# Side-chain edits to a minibinder against human NEURL4

The starting design was a 93-residue helical minibinder, modelled with its first, third and fifth helices against strands and loops of human Neuralized-like protein 4 (NEURL4).

Target sequence: TLEFLENHGKNILLSNGNRTATRVASYNQGIVVINQPLVPQLLVQVRIDFLNRQWTSSLVLGVITCAPERLNFPASACALKRAAWLLRGRGVFHNGLKICEKFGPNLDTCPEGTILGLRLDSSGGLHLHVNGVDQGVAVPDVPQPCHALVDLYGQCEQVTIVNP

Starting binder sequence: SDAYRLFFEARRIIYEGGDPEEALKKAKEAFELFIKEGNLEFAAFTAVVIVELLKKLGKDPEEIKKWIEIAIELAEKAGNKLLVEIARKLEKE

The predicted pose of the binder on its target:
């Protein structure tokens, strides 16, 4: 079953069989990683459970291609300077550099209850799903193996892994 | 479990600006269930939420102090340094 790895950001408590992640302090140190690598038939979905709208920015979603079990995570996903492809706001970022100005919805405005999904297609393209609807290819060729990553940043205080 | 459901319900009431007395009731129920389940980390975090609610409601300082001590004790028993730090900050406020 899909779970968040025990190796995670410092401000995270895991619950619900490690399928729910809660940021319990500050606005950062909230990186979590899914325990299984993405494969073409796997859709990893998380539901936004709780938001604190007093912050301006919200969660970051994406993938990392380095082994996550012993990785030292930075305070935020945007500080990952290698092996990372991230969706933040409306942009797509690779290793801290914006490579697409506008893709899919603005993650900073997604409400509670939104279900966000990631999957690889057969060509290694990374797809974003929003409430079950495929938004298309965010990144055309992600190296494998890769793991889905969520950064419970700013507004986002809790997410839960949900099954398709 | 019922503990997590009650905890999340209390958090939602707080976030949505609902009735803090209702949130407090649910948080205390969640706390008791987390204790029964031996989930010391979430019991400690729930105690922190209870303290915040008690302060918002203007409750008796002795009751607030008691809950702060509960949060610290549980966080220490769980061995969770982050929760100890969070709970001890409540003493300063």
């Amino acid at each position: 079953t899909l779970e968040f790895l025990e190796n995670h950001g410092k401000n995270i408590l895991l619950s619900n069989g490690n399928r729910t992640a809660t940021r319990v302090a500050s606005y950062n140190q909230g990186i979590v990683v899914i325990n299984q690598p993405l494969v073409p038939q796997l859709l990893v979905q998380v539901r936004i459970d709780f938001l604190n709208r007093q912050w301006t920015s919200s969660l970051v979603l994406g993938v990392i291609t380095c082994a996550p079990e012993r990785l030292n995570f930075p305070a935020s996903a945007c500080a990952l300077k290698r092996a990372a492809w991230l969706l933040r706001g409306r942009g797509v970022f690779h290793n801290g550099l914006k490579i697409c100005e506008k893709f899919g919805p603005n993650l900073d405005t997604c409400p509670e209850g939104t279900i966000l999904g990631l999957r690889l297609d057969s060509s290694g393209g990374l797809h974003l799903h929003v409430n079950g609807v495929d938004q298309g290819v965010a990144v055309p060729d992600v190296p494998q193996p890769c793991h889905a990553l969520v950064d419970l940043y700013g507004q986002c205080e809790q997410v839960t892994i949900v099954n398709p | 479990s019922d503990a997590y459901r009650l905890f999340f319900e209390a958090r939602r009431i707080i976030y949505e600006g609902g009735d803090p007395e209702e949130a407090l009731k649910k948080a205390k129920e969640a706390f008791e269930l987390f204790i029964k389940e031996g989930n010391l980390e979430f019991a400690a975090f729930t105690a922190v939420v209870i303290v915040e609610l008690l302060k918002k409601l203007g409750k008796d300082p002795e009751e607030i102090k008691k809950w702060i001590e509960i949060a610290i004790e549980l966080a220490e028993k769980a061995g969770n340094k982050l929760l100890v730090e969070i709970a001890r900050k409540l003493e300063k406020e």

On binder helix 1, Phe8, Arg11 and Arg12 gathered around target Phe50, and the two arginines formed salt bridges with target Glu157 and Glu112, respectively. Binder Tyr4 lay against target Ser15, and binder Tyr15 against target Asn52. Binder Phe42 and Phe45 on helix 3, together with Leu82, Leu83 and Ile86 on helix 5, covered a hydrophobic patch centred on target Leu13 and Val24.

All structures and binding outcomes described here were computer predictions, not measurements. Each variant was made from the running best and compared with it.

## Tyr4Leu + Tyr15Glu + Leu82Tyr

Predicted affinity rose with Tyr4Leu + Tyr15Glu + Leu82Tyr, and this variant became the running best. The binder shifted on the target, and position 4 moved from target Ser15 to Phe50, a suitable nonpolar partner for leucine. Position 15 left target Asn52 to lie against Ala25 and hydrogen-bond to the Ser26 backbone. Binder Tyr82 only grazed target Lys10 and Ile12, whereas the leucine had rested on Asn11 and Val24.

Binder Arg11 also exchanged its contacts with target Phe50 and Glu157 for a hydrogen bond to the backbone of target Val24, a residue that binder Phe7 now reached. No single edit could be credited for the gain.

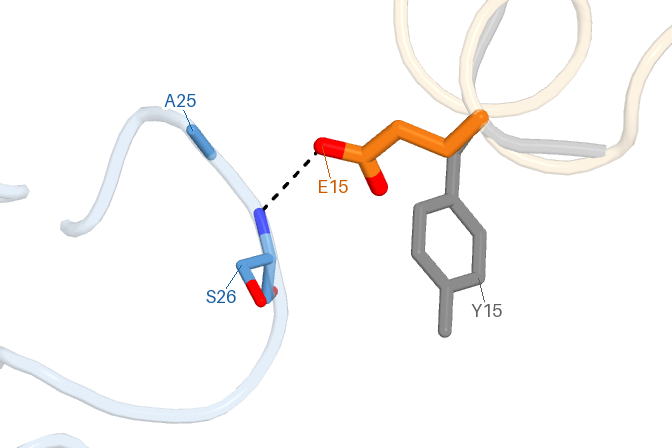
Tyr15Glu beside target Ala25 and Ser26, with the old binder laid onto the new pose, the old side chain gray, the new one orange and target residues blue. In every panel, a dashed line is a polar contact in that particular model; the description keeps to bonds found in a majority of the models.

## Glu15Tyr + Tyr82Leu + Glu85Arg

Glu15Tyr + Tyr82Leu + Glu85Arg was predicted to weaken binding and was set aside. The restored binder Tyr15 left target Ala25 and Ser26, settled against Phe50 and Asn52, and hydrogen-bonded to Asn52 and Glu157. The pose shifted: binder Arg11 recovered its salt bridge, but binder Leu4 lost target Phe50 and binder Phe7 lost target Val24. Position 82 stayed marginal, and position 85 made no lasting contact. The new polar interactions apparently did not make up for what the shift cost.

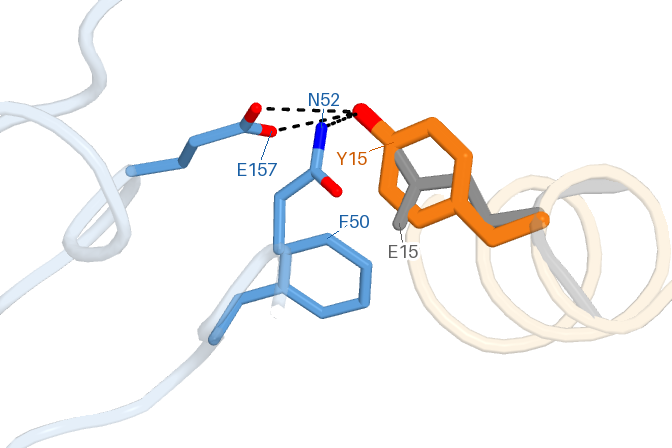
Glu15Tyr with target Phe50, Asn52 and Glu157, the old binder superimposed on the new pose.

## Arg11Gln + Tyr82Leu + Glu85Arg

Predicted affinity fell sharply with Arg11Gln + Tyr82Leu + Glu85Arg, and the edits were discarded. The variant could not be placed reliably on the target, so its contacts were unknown. Of the replaced residues, only Arg11 had made a firm contact, its hydrogen bond to the target Val24 backbone. Glutamine is shorter and uncharged and may have been unable to keep that bond, although this edit was not tested alone.

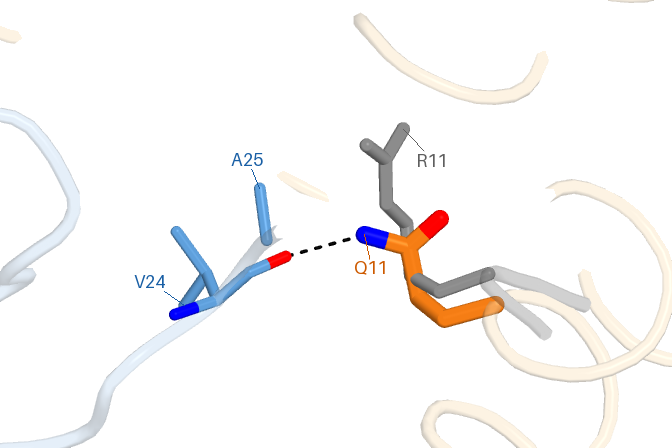
Arg11Gln with target Val24 and Ala25.

## Tyr82Leu + Leu83Phe + Glu85Arg

The Tyr82Leu + Leu83Phe + Glu85Arg variant was predicted to bind much more weakly and was not kept. No dependable bound arrangement emerged. In the running best, binder Leu83 sat against target Leu13, while positions 82 and 85 contributed little direct contact. A larger, rigid phenyl ring may have fitted poorly where the two leucines had met.

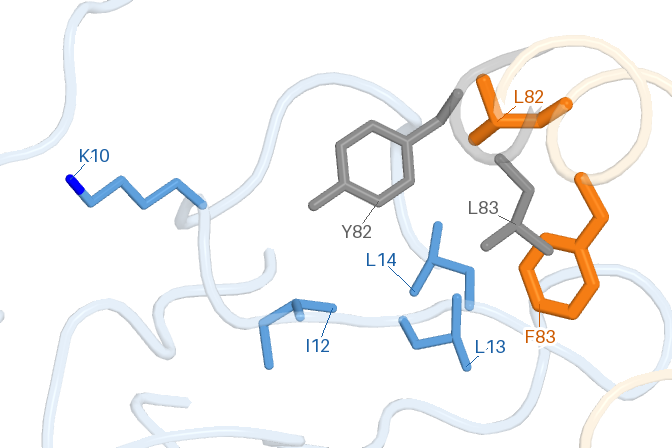
Leu83Phe and Tyr82Leu with target Lys10, Ile12, Leu13 and Leu14.

## Phe45Tyr + Tyr82Leu + Glu85Arg

Phe45Tyr + Tyr82Leu + Glu85Arg left predicted affinity about the same, and the running best stood. Binder Tyr45 covered target Leu13 and Val24 as the phenylalanine had, suggesting that the patch tolerated an added hydroxyl. Binder Leu82 brushed target His8, and Arg85 found no steady partner.

Because Tyr82Leu + Glu85Arg did no evident harm here, Arg11Gln and Leu83Phe were the likelier causes of the two preceding losses.

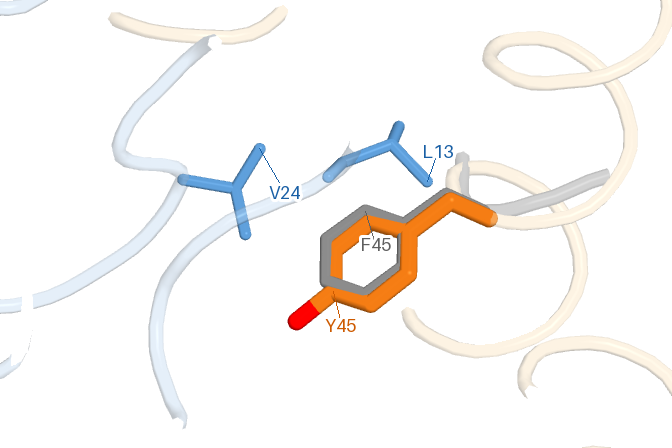
Phe45Tyr with target Leu13 and Val24.

## Leu4Phe + Glu85Arg

Leu4Phe + Glu85Arg was predicted to strengthen binding greatly, and both edits were carried forward. Binder Phe4 kept the leucine's contact with target Phe50, while position 85 still had no stable contact. Elsewhere, binder Phe42 gained target Ser15, and binder Glu15 lost its hydrogen bond to the target Ser26 backbone.

A phenyl ring offers an aromatic neighbour a broader, flatter surface than leucine does, so better packing against target Phe50 was a plausible explanation. The variant did not, however, separate the two edits.

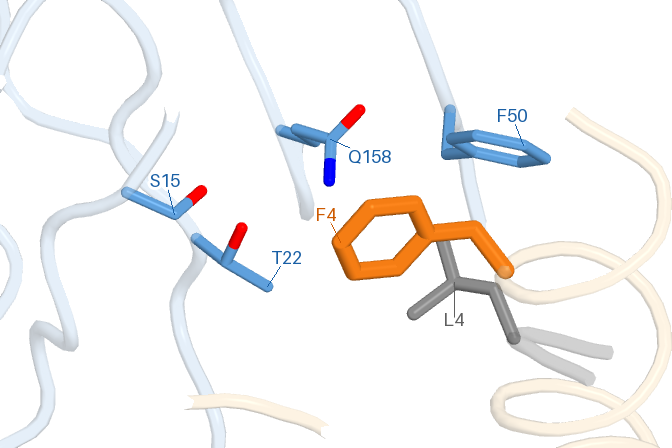
Leu4Phe with target Ser15, Thr22, Phe50 and Gln158.

## Glu16Arg + Val48Ile

The Glu16Arg + Val48Ile variant was predicted to bind more tightly and became the running best. Position 16 on binder helix 1 skimmed target Gln54 both before and after its charge was reversed, and position 48 on helix 3 had no persistent target contact in either form. The contacts did not explain the gain. Altered electrostatics or fuller packing within the binder remained possibilities.

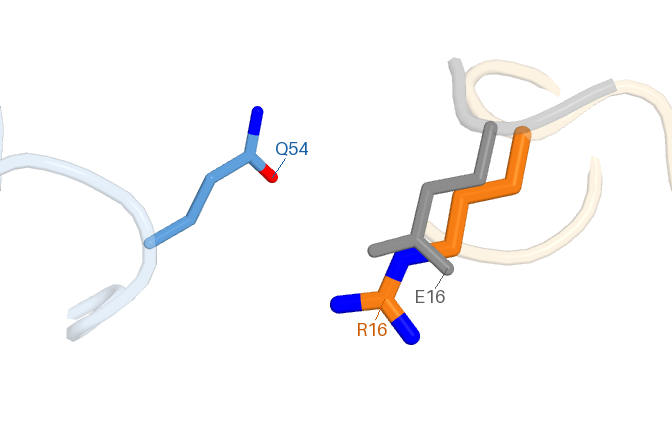
Glu16Arg with target Gln54.

## Arg16Glu + Ile86Leu

With Arg16Glu + Ile86Leu, predicted affinity fell, and neither edit was retained. Binder position 16 remained at the fringe of target Gln54, and position 86, which had touched target Val24 in the starting design, had no steady partner as either residue. Binder Glu15 regained its hydrogen bond to the target Ser26 backbone, and binder Glu41 met target Ser15. These added contacts gave no reason for the loss.

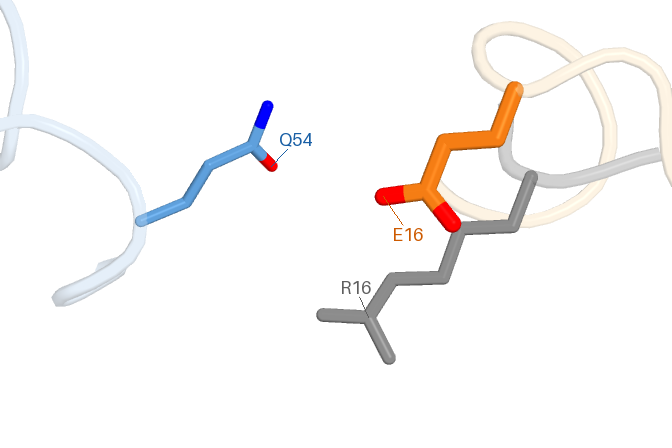
Arg16Glu with target Gln54.

## Gly17Ser + Ile86Leu

Gly17Ser + Ile86Leu made little difference to predicted binding and was not adopted. Neither position 17, in a binder loop, nor position 86 engaged the target before or after. Binder Glu15 came close to the like-charged target Glu157, with no evident net penalty. The tolerance of Ile86Leu here pointed to Arg16Glu as the likelier cause of the previous loss, at least in that sequence background.

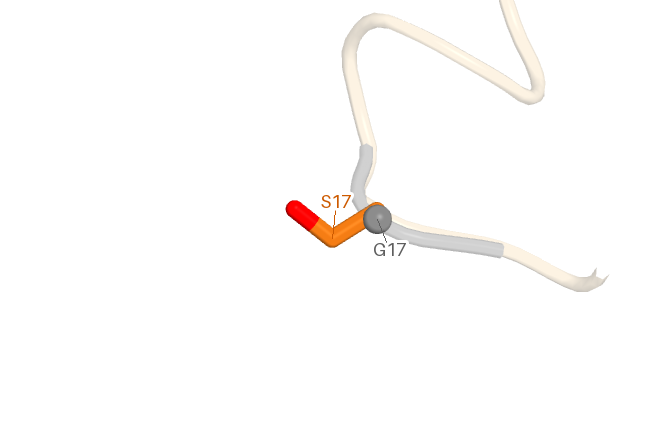
Gly17Ser, with no target residue close enough to be drawn.

## Lys81Arg + Tyr82Trp

Lys81Arg + Tyr82Trp raised predicted affinity, and both helix 5 edits entered the running best. Binder Tyr82 had by then lost steady contact with the target, whereas Trp82 lightly touched target Leu13 and Val24. Position 81 kept its positive charge and had no regular partner. The large indole may have extended the cover over the hydrophobic patch, but the contact was slight and the edits were not tested separately.

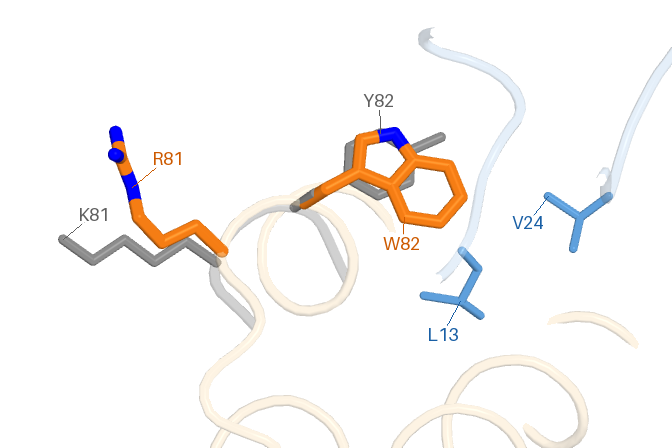
Tyr82Trp and Lys81Arg with target Leu13 and Val24.

## Arg16Glu + Arg81Lys + Ile86Leu

Predicted affinity was essentially unchanged by Arg16Glu + Arg81Lys + Ile86Leu, so the running best was retained. None of these positions held a target contact before or after, while binder Trp82 settled more firmly on target Leu13. Arg16Glu + Ile86Leu had been unfavorable earlier, so any preference for Arg16 appeared to depend on context. The result also suggested that Arg81 was dispensable.

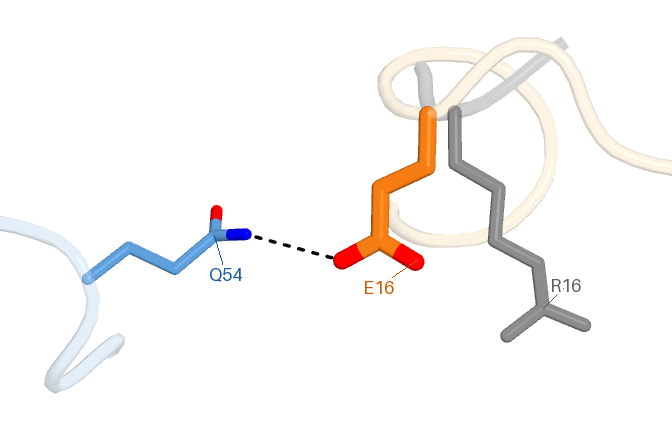
Arg16Glu shown alongside target Gln54.

## Phe4Leu + Phe8Asn

Phe4Leu + Phe8Asn was predicted to weaken binding severely and was rejected. The variant had no reliable placement on the target. In the running best, binder Phe4 lay against target Phe50 and Gln158, and binder Phe8 against target Thr22, Phe50 and Glu157. Removing both rings, one of them for a small polar amide, probably dismantled the aromatic cluster around target Phe50. Leu4 had supported a defined pose in earlier variants, which suggested that losing Phe8 added to the damage.

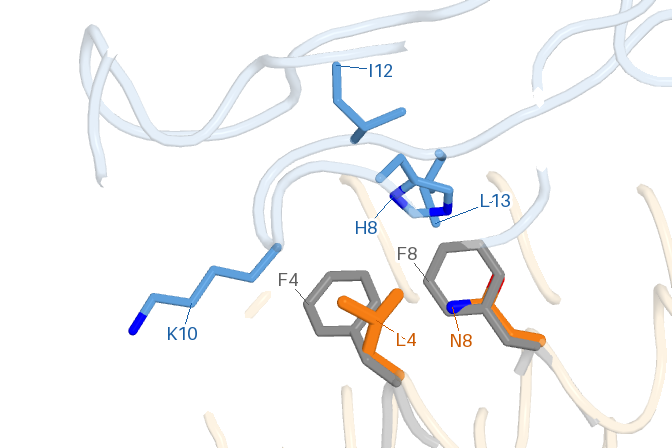
Phe4Leu and Phe8Asn with target His8, Lys10, Ile12 and Leu13, the old binder laid onto the new pose.

## Ile86Leu

Ile86Leu alone had no appreciable effect on predicted affinity and was not carried forward. Neither isomer made lasting contact with the target, consistent with a conservative exchange at a helix 5 position that no longer carried the interface.

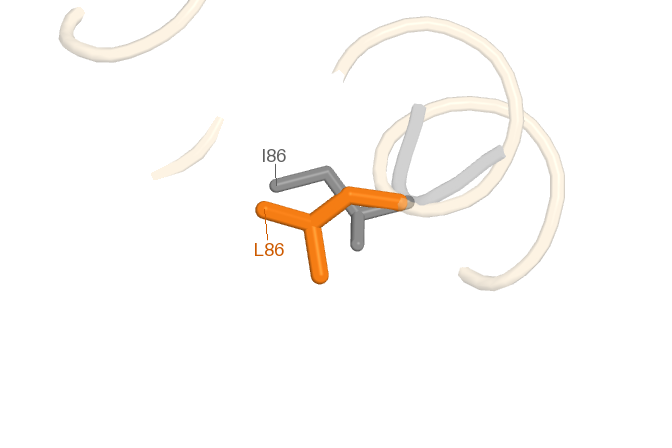
Ile86Leu, with no target residue near enough to be shown.

## Val49Met + Arg85Glu + Ile86Leu

The Val49Met + Arg85Glu + Ile86Leu variant was predicted to bind about as tightly as the running best, which stayed in place. The edited positions, on helices 3 and 5, lacked steady target contacts throughout. Binder Arg12 gained a hydrogen bond to the target Leu51 backbone, and binder Trp82 rested on target Leu13, without net benefit. Reversing Glu85Arg at no apparent cost supported the inference that Leu4Phe had driven the large gain from that pair.

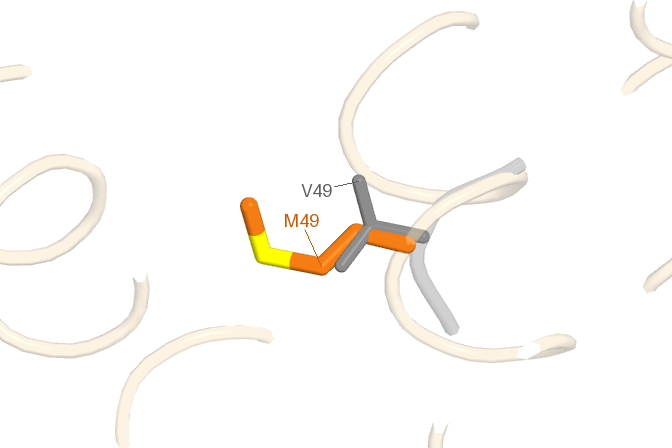
Val49Met, with no target residue close enough to be drawn.

## Glu9Gln + Val84Ile

Predicted affinity held level with Glu9Gln + Val84Ile, and the edits were not kept. One removed a charge from helix 1 and the other enlarged a side chain on helix 5, but neither position engaged the target in either form. Binder Trp82 again lay more closely against target Leu13.

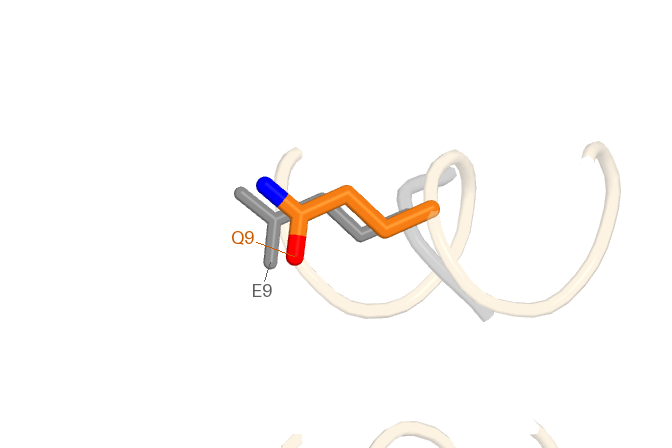
Glu9Gln, with no target residue near enough to be shown.

## The overall best design

The overall best was the variant produced by Lys81Arg + Tyr82Trp. It differed from the starting design by Tyr4Phe + Tyr15Glu + Glu16Arg + Val48Ile + Lys81Arg + Leu82Trp + Glu85Arg and was predicted to bind far more tightly, with a confidently modelled interface.

Final binder sequence: SDAFRLFFEARRIIERGGDPEEALKKAKEAFELFIKEGNLEFAAFTAIVIVELLKKLGKDPEEIKKWIEIAIELAEKAGNRWLVRIARKLEKE

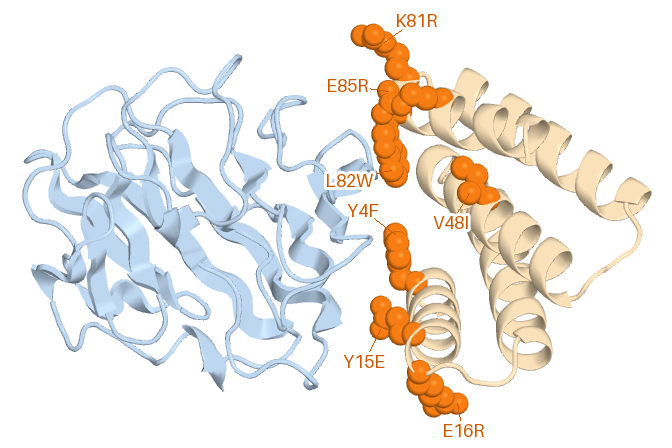
The whole final complex, with the target pale blue, the binder pale orange and side chains that differ from the start as orange spheres.

## What the predictions favored

The predictions favored hydrophobic cover at two target sites. Target Phe50 was best served by phenylalanines at binder positions 4 and 8. Target Leu13 and Val24 were covered by binder Phe42 and Phe45, with binder Leu83 also on target Leu13. Tyrosine was tolerated at position 45, and tryptophan at position 82 may have helped at the rim.

Two binder arginines supplied the polar contacts. In the final design, Arg11 lay against target Val24 and hydrogen-bonded to the backbone of target Arg23 despite their like charges, while Arg12 formed a salt bridge with target Glu157. Binder Arg12, Phe42 and Glu41, which lay on target Leu13 and Ser15, were never edited, so their importance was inferred from structure alone.

Although the evidence came from combined edits, the predictions argued against removing the helix 1 phenylalanines at 4 and 8, shortening Arg11 to glutamine, enlarging Leu83 to phenylalanine or restoring tyrosine at position 15. Extra hydrogen bonds did not reliably raise predicted affinity, and the largest changes accompanied edits to side chains already in contact with the target.